The target is O-acetyl-ADP-ribose deacetylase from Eubacteriaceae.

Target sequence: MKKNPIGRIVVRRGSVAELAVPCIVSPTDPQLSGKGLTDQAVQKAGGRKLVEACREIGHLNVGEVAMTDGFQSDADHIIFTVGPQYTGKPEDIKDLAACYLNILEMVKEKDIHQVVIPAISCGGGGFPIEKAAPLAIETIRSWLRLNPDYSIIVFVIGIIPVVYEAYWQYLMDHPY

Starting minibinder sequence: SVEALERELDLRLAASIFRIINEARRAAGGGPGAAAKTRELILDALYELAEEDHEEIERERERERQ

In silico complex, binder last:
């Protein structure tokens, strides 16, 4: 008999950089440069040791993830990921989904039960939020259903109203 | 129109994700490495579906030019 999942998705407004939570996700470029808006804010919050940790990681391919300590940030852990640059080609769908799946596998591997994920690739990456939000929500939702005994709250977060509203509207229109 | 078709296909892709993930888990089994295999199968299936949708959009664009 299939169990109902005890994990859930919560929509939140704001930035990840200053949250006091077990784990935040920071989109970055393949070199973890700290130049994107979210990346810069998170690396500033974590301080010099976070910047050094990113330098030690060195490189991530699109869809990959890496975890660091939060250092001076208020989060316990930070997951960096590289989302696709949007081209409209099929690999953009695959690569964005890979980010969400790899984040969720890593939080499970590390026994983390709250994670805050921004709208990956929707800023400088150019991924249209009307396409990205359904993909993110359904990928996360499906992962929760495949892991029904894993208690977790997945916060999807947007600082820009159009991003926050796209997550909210999709969940309201598709309650399952 | 191309725009209307694109919206329809975007929603259809999102609605397919649960099926794709569930089928991939079943195909990968429960042994060592199953999680990595499941992720690989999911990503392959999403790519294939997105490719089919892209091709359908391109056919509609060509039809509108005629």
């Amino acid at each position: 008999m299939k169990k109902n999942p005890i994990g859930r998705i919560v929509v939140r407004r704001g930035s990840v950089a200053e949250l006091a939570v077990p784990c935040i996700v920071s989109p970055t470029d393949p070199q973890l440069s700290g130049k994107g808006l979210t990346d810069q804010a998170v690396q500033k919050a974590g301080g010099r040791k976070l910047v050094e940790a990113c330098r030690e990681i060195g490189h991530l391919n699109v869809g990959e993830v890496a975890m660091t300590d939060g250092f001076q940030s208020d989060a316990d852990h930070i997951i960096f990921t590289v989302g696709p640059q949007y081209t409209g080609k099929p690999e953009d769908i695959k690569d964005l989904a890979a980010c969400y799946l790899n984040i969720l596998e890593m939080v499970k591997e590390k026994d983390i039960h709250q994670v805050v994920i921004p709208a990956i690739s929707c800023g400088g990456g150019g991924f249209p939020i009307e396409k990205a939000a359904p993909l993110a929500i359904e990928t996360i939702r499906s992962w929760l259903r495949l892991n029904p005994d894993y208690s977790i709250i997945v916060f999807v977060i947007g600082i820009i109203p159009v991003v926050y509203e796209a997550y909210w509207q999709y969940l309201m229109d598709h309650p399952y | 129109s191309v725009e209307a078709l694109e919206r329809e296909l975007d929603l259809r892709l999102a609605a397919s994700i649960f099926r794709i993930i569930n089928e991939a888990r079943r195909a990968a089994g429960g042994g060592p490495g199953a999680a990595a295999k499941t992720r690989e199968l999911i990503l392959d299936a999403l790519y294939e579906l997105a490719e089919e949708d892209h091709e359908e959009i391109e056919r509609e664009r060509e039809r509108e030019r005629q």

All structures and changes in binding described here come from computation, not experiment.

## Candidate 1

What does E51K do on the binder's second helix, where Glu51 touches target Pro90?

It is computed to be favorable and becomes the incumbent, the best design so far and the basis for further substitutions. Lys51 still touches Pro90. Binder His54 gains a hydrogen bond to the target's Gly88 backbone, perhaps outweighing a lost salt bridge between binder Arg39 and target Glu105.

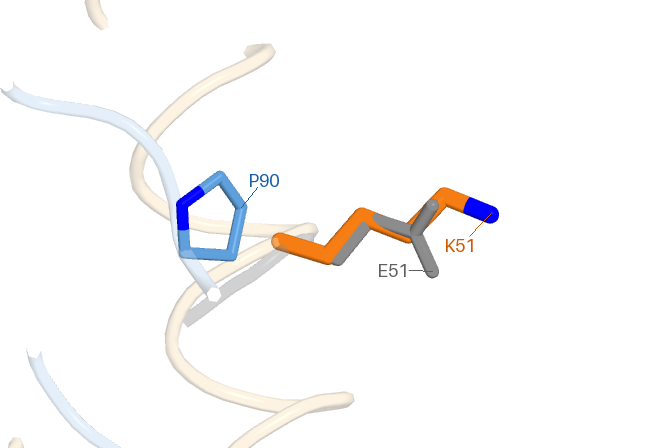
E51K beside target Pro90, with the old side chain gray, the new one orange and target residues blue. Only one of the repeated predictions is pictured each time, with dashes for its possible hydrogen bonds; a bond that most other predictions lack is treated as absent in the text.

## Candidate 2

On the binder's first helix, Ala14 meets target Pro134, and Ile21 meets target Ser142 and Leu146. How do A14K and I21H fare together?

The pair scores below the incumbent. His21 hydrogen-bonds to Ser142 but leaves Leu146, and the binder shifts, breaking its Glu6 salt bridge to target Lys131. Either substitution could be responsible.

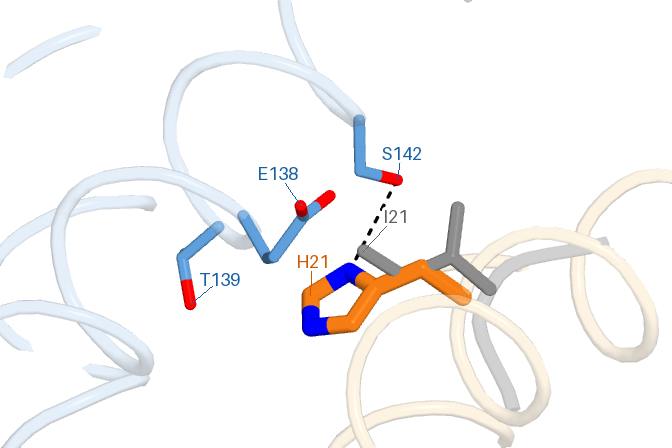
I21H near target Glu138, Thr139 and Ser142, with the old binder overlaid on the new pose.

## Candidate 3

What if I21L alone replaces the isoleucine lying against target Ser142 and Leu146?

This is expected to enhance affinity and is kept. Leu21 has the same partners, so its different branching may simply fit this patch better.

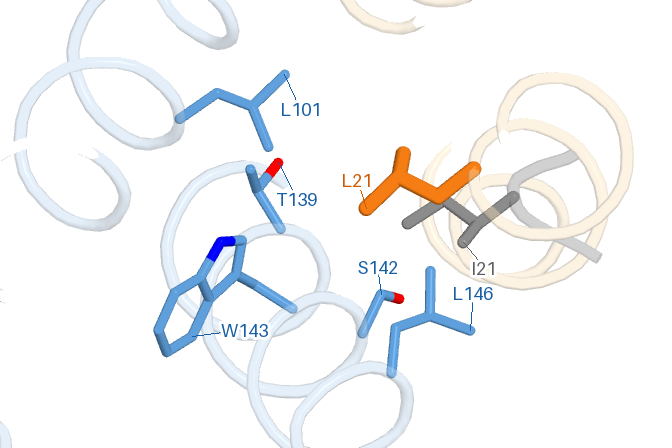
I21L among target Ser142, Trp143 and Leu146.

## Candidate 4

Binder Asp10 forms a salt bridge with target Lys131. What follows from D10T?

The result is a better predicted binder and the new incumbent. Thr10 trades the bridge for close contact with Lys131 and target Pro134. Its methyl group plausibly suits the lysine's hydrocarbon stem and the proline ring.

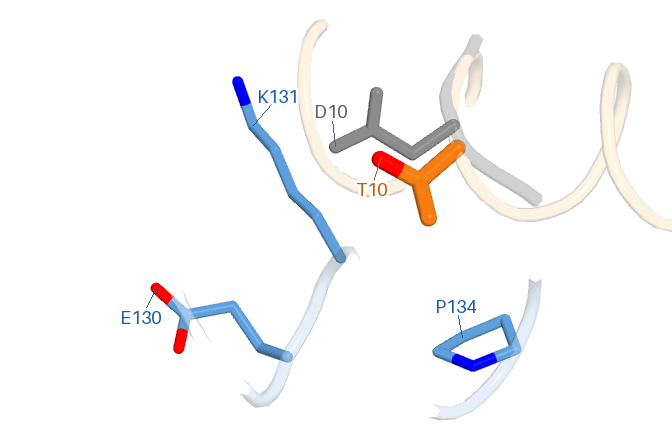
D10T beside target Glu130, Lys131 and Pro134.

## Candidate 5

Binder Phe18 touches target Met1, Ser142, Arg145 and Leu146, while binder Leu21 shares Ser142 and Leu146. What comes of F18L with L21Y?

The combination is computed to be unfavorable. Tyr21 holds both partners, but Leu18 retains only Arg145 and loses a backbone hydrogen bond to Ser142. Reduced coverage may be the cost, though neither substitution is tested alone.

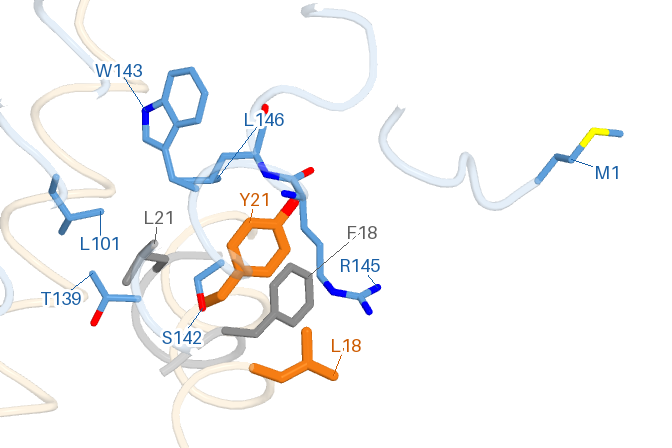
F18L and L21Y near target Ser142, Arg145 and Leu146.

## Candidate 6

Binder Asn22 rests against target Leu146. How does adding a charge through N22E affect the design?

Predicted binding is essentially unchanged, so Asn22 stays. Glu22 still meets Leu146, and a new hydrogen bond from binder Arg25 to that leucine's backbone brings no evident net benefit.

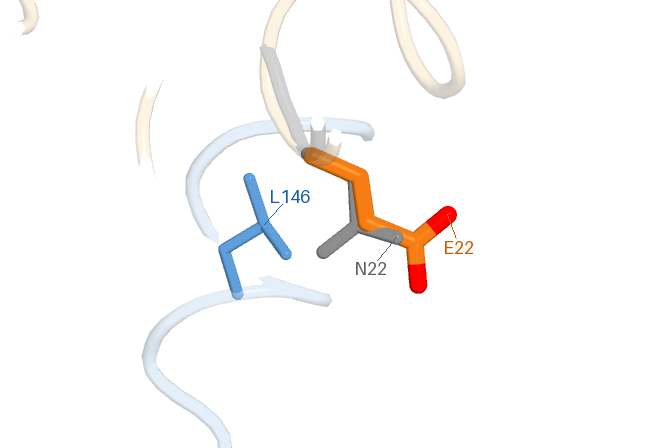
N22E next to target Leu146.

## Candidate 7

What happens when A50F enlarges a second-helix alanine that contacts target Pro90 and Ile93?

The candidate scores far below the incumbent. Phe50 reaches the same residues, but the binder moves, separating its Thr10 and Ala14 from target Pro134. The ring probably needs more room than the original arrangement allows.

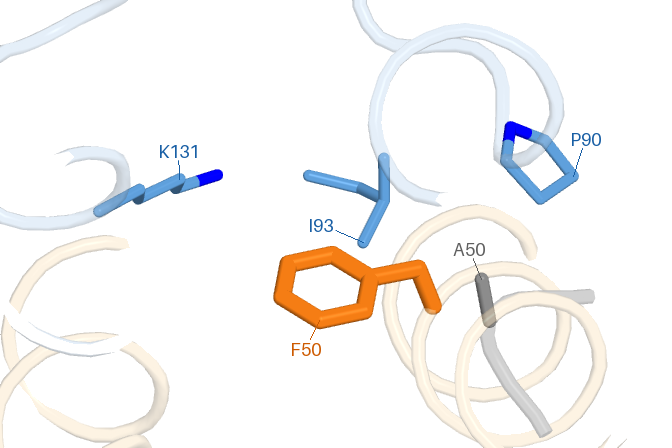
A50F with target Pro90, Ile93 and Lys131.

## Candidate 8

In the incumbent, Ala14 sits against target Pro134 and Glu138. How does A14N compare?

It is a much poorer predicted binder. Asn14 keeps only Pro134, while binder Thr10 loses that proline and binder Ile17 loses target Leu135. The larger side chain may hold the helix away from the surface.

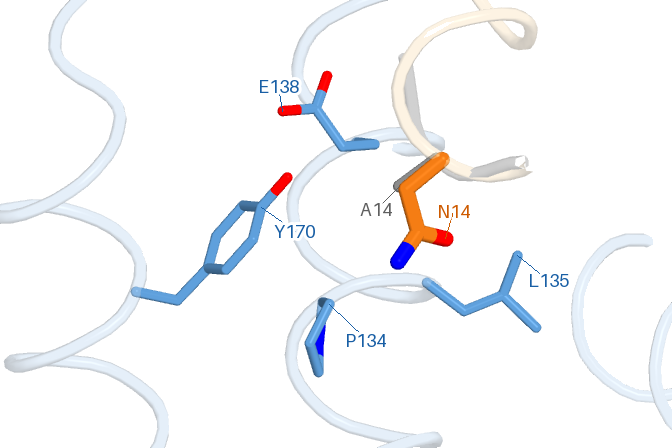
A14N near target Pro134, Leu135 and Glu138.

## Candidate 9

Binder Glu6 pairs with the charge of target Lys131, and binder Leu43 contacts target Lys94 and Ala98. What do E6D and L43M do together?

They are expected to reduce affinity sharply. Asp6 preserves the salt bridge, but the binder repositions and Met43 lands on target Gly63. Both substitutions are chemically conservative, and which drives the move is unresolved.

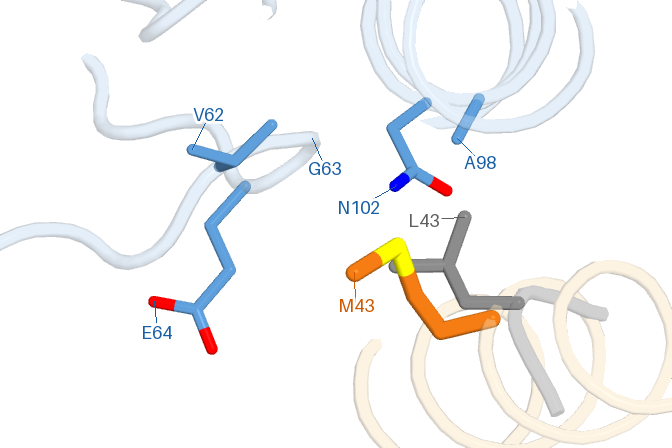
L43M near target Gly63 and Ala98, with the old binder overlaid on the new pose.

## Candidate 10

Binder Arg25 only grazes target Leu146. What is the effect of R25I?

It is computed to be strongly unfavorable. Ile25 engages target Ser142, Arg145 and Leu146, but the binder shifts and its Phe18 backbone loses the hydrogen bond to Ser142. Local gains seem to come at the wider interface's expense.

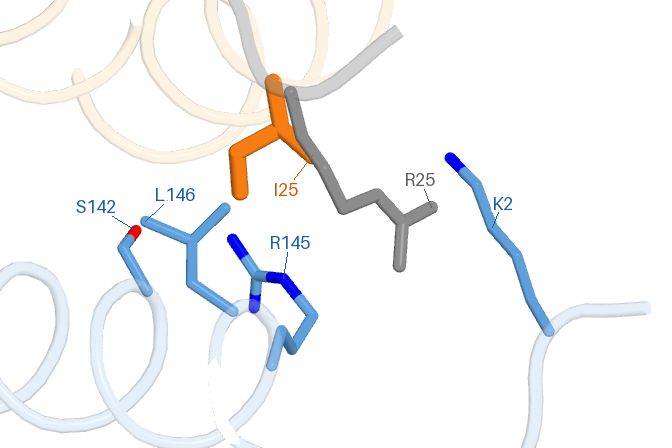
R25I by target Ser142, Arg145 and Leu146, with the old binder overlaid on the new pose.

## Candidate 11

Binder Phe18 spans target Met1, Ser142, Arg145 and Leu146, and binder Ala50 faces target Pro90 and Ile93. Where does F18W with A50V rank?

It scores far below the incumbent. Most of those contacts survive, but binder Leu13 leaves Ile93 and binder Asn22 leaves Leu146. Added bulk at either site could be responsible.

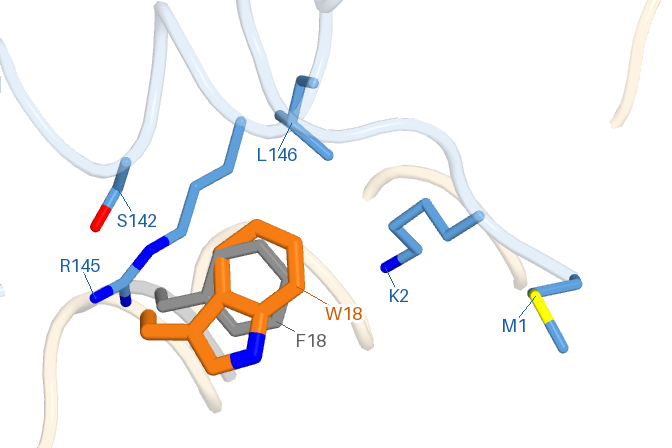
F18W beside target Ser142, Arg145 and Leu146.

## Candidate 12

How does an aromatic ring fare when A14Y replaces the alanine touching target Pro134 and Glu138?

The substitution is expected to reduce affinity greatly. Tyr14 adds contact with target Leu135 and a hydrogen bond to the target's Lys131 backbone. Yet binder Thr10 and Ile17 lose the same contacts as with asparagine, again suggesting crowding.

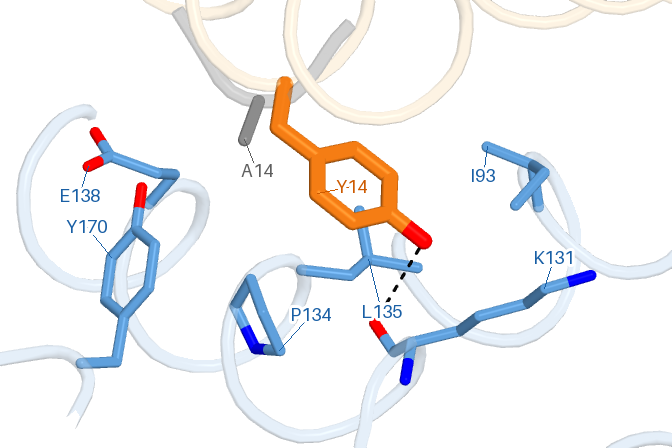
A14Y among target Lys131, Pro134, Leu135 and Glu138.

## Candidate 13

What about A14M, which puts a flexible side chain where alanine meets target Pro134 and Glu138?

This too is a far poorer predicted binder. Met14 reaches target Leu135, but binder Ile17 parts from it and binder Thr10 from Pro134. The same losses with polar, aromatic and flexible replacements point to size as the likely problem.

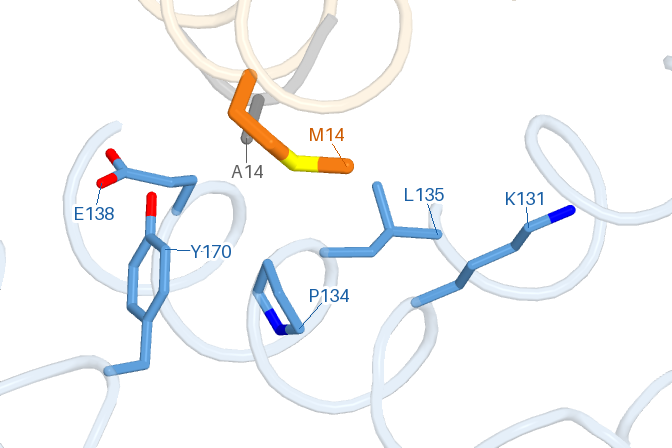
A14M alongside target Pro134, Leu135 and Glu138.

## Candidate 14

Binder Leu13 leans on target Ile93. What does L13F bring?

The change is computed to be highly unfavorable. Phe13 keeps Ile93 and adds target Leu135, but binder Thr10 and Ile42 lose target Pro134 and Leu101, respectively. The ring may disturb the seating of both helices.

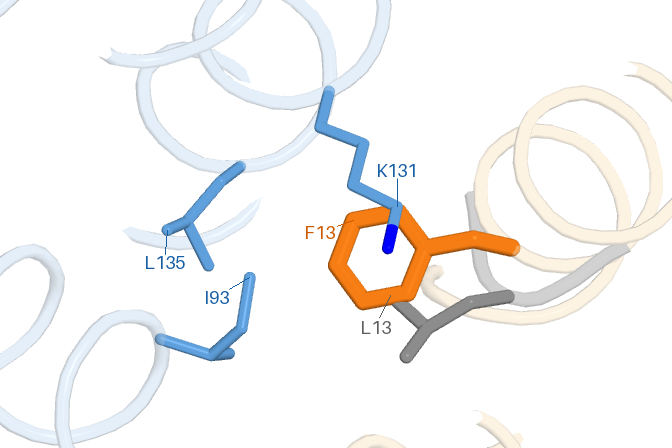
L13F near target Ile93 and Leu135, with the old binder overlaid on the new pose.

## Candidate 15

Binder Glu6 makes a salt bridge to target Lys131, and binder Thr10 touches that lysine and target Pro134. What results from E6W plus T10W?

The pair scores far below the incumbent. The binder cannot be placed reliably, so no contacts are available to explain the result.

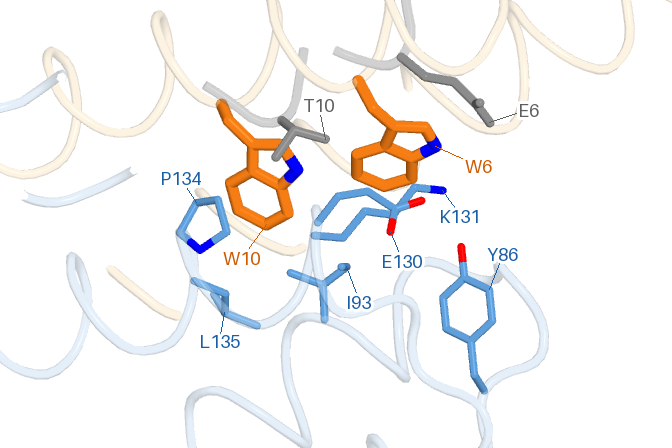
E6W and T10W with target Glu130, Lys131 and Pro134.

## Candidate 16

Binder Asn22 contacts target Leu146, while binder Leu46 just brushes target Ala97. How do N22Y and L46A perform?

Together they are expected to reduce affinity markedly. Neither new residue contacts the target consistently, and binder Thr10 and Ile17 lose target Pro134 and Leu135, respectively. Leu46 might brace the binder's helices, but its role cannot be separated from the change at 22.

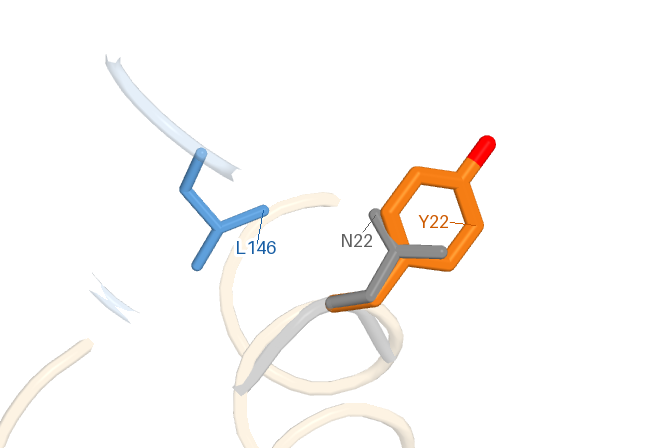
N22Y with target Leu146.

## Candidate 17

Binder Ile17 lies against target Leu135 and Glu138, and binder Ile42 against target Leu101. What happens when I17V and I42T shorten both?

The pair scores above the incumbent and replaces it. Val17 keeps only Glu138, and Thr42 retains Leu101. Binder Leu11, Leu21 and Arg39 gain target Pro134, Trp143 and Leu101, respectively. Smaller side chains may let the helices settle closer, though neither substitution can be credited alone.

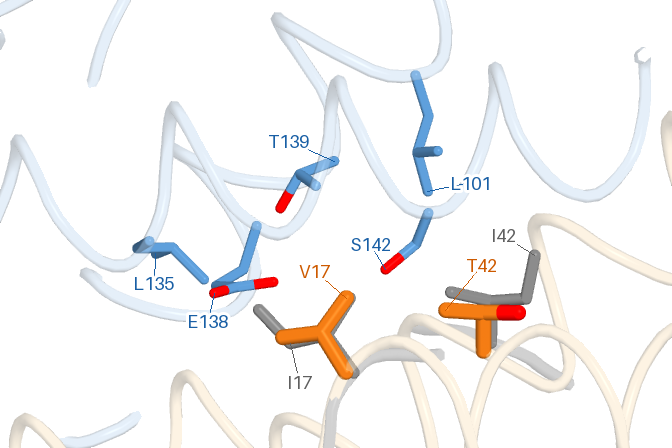
I17V and I42T near target Leu101, Leu135 and Glu138.

## Candidate 18

Binder His54 touches target Pro90 and hydrogen-bonds to the target's Gly88 backbone. How does H54Q compare?

It scores about level with the incumbent, and His54 stays. Gln54 only skims both partners, suggesting that the hydrogen bond matters little here and may not explain the earlier gain from E51K.

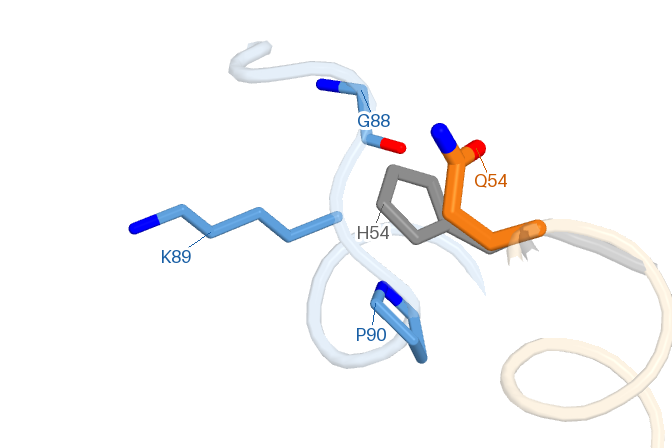
H54Q beside target Gly88, Lys89 and Pro90.

## What the predictions favor

The best design is candidate 17, a far better predicted binder than the start. It carries D10T, I17V, I21L, I42T and E51K.

Final sequence: SVEALERELTLRLAASVFRILNEARRAAGGGPGAAAKTRELTLDALYELAKEDHEEIERERERERQ

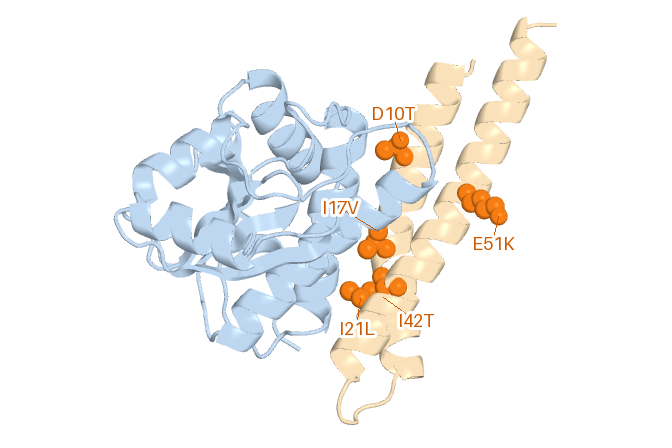
The final complex, with the target pale blue, the binder pale orange and side chains that differ from the start as orange spheres.

On the binder's first helix, the predictions favor compact residues around target Pro134 and Glu138: threonine at 10, alanine at 14, and valine at 17 when paired with threonine at 42 on the second helix. They favor Leu13 against target Ile93, and the hydrophobic Phe18 and Leu21 over target Ser142 and Leu146.

On the second helix, Leu43, Tyr47, a small Ala50 and Lys51 cover the target from Pro90 to Ala98. Binder Glu6 and Arg39 supply modelled salt bridges to target Lys131 and Glu105, while positions 22 and 54 tolerate the polar replacements tried.

The main thing to avoid is extra bulk at binder positions 13, 14 and 50, along with isoleucine at 25. New contacts at one position tend to bring no predicted benefit when they unseat the residues around it.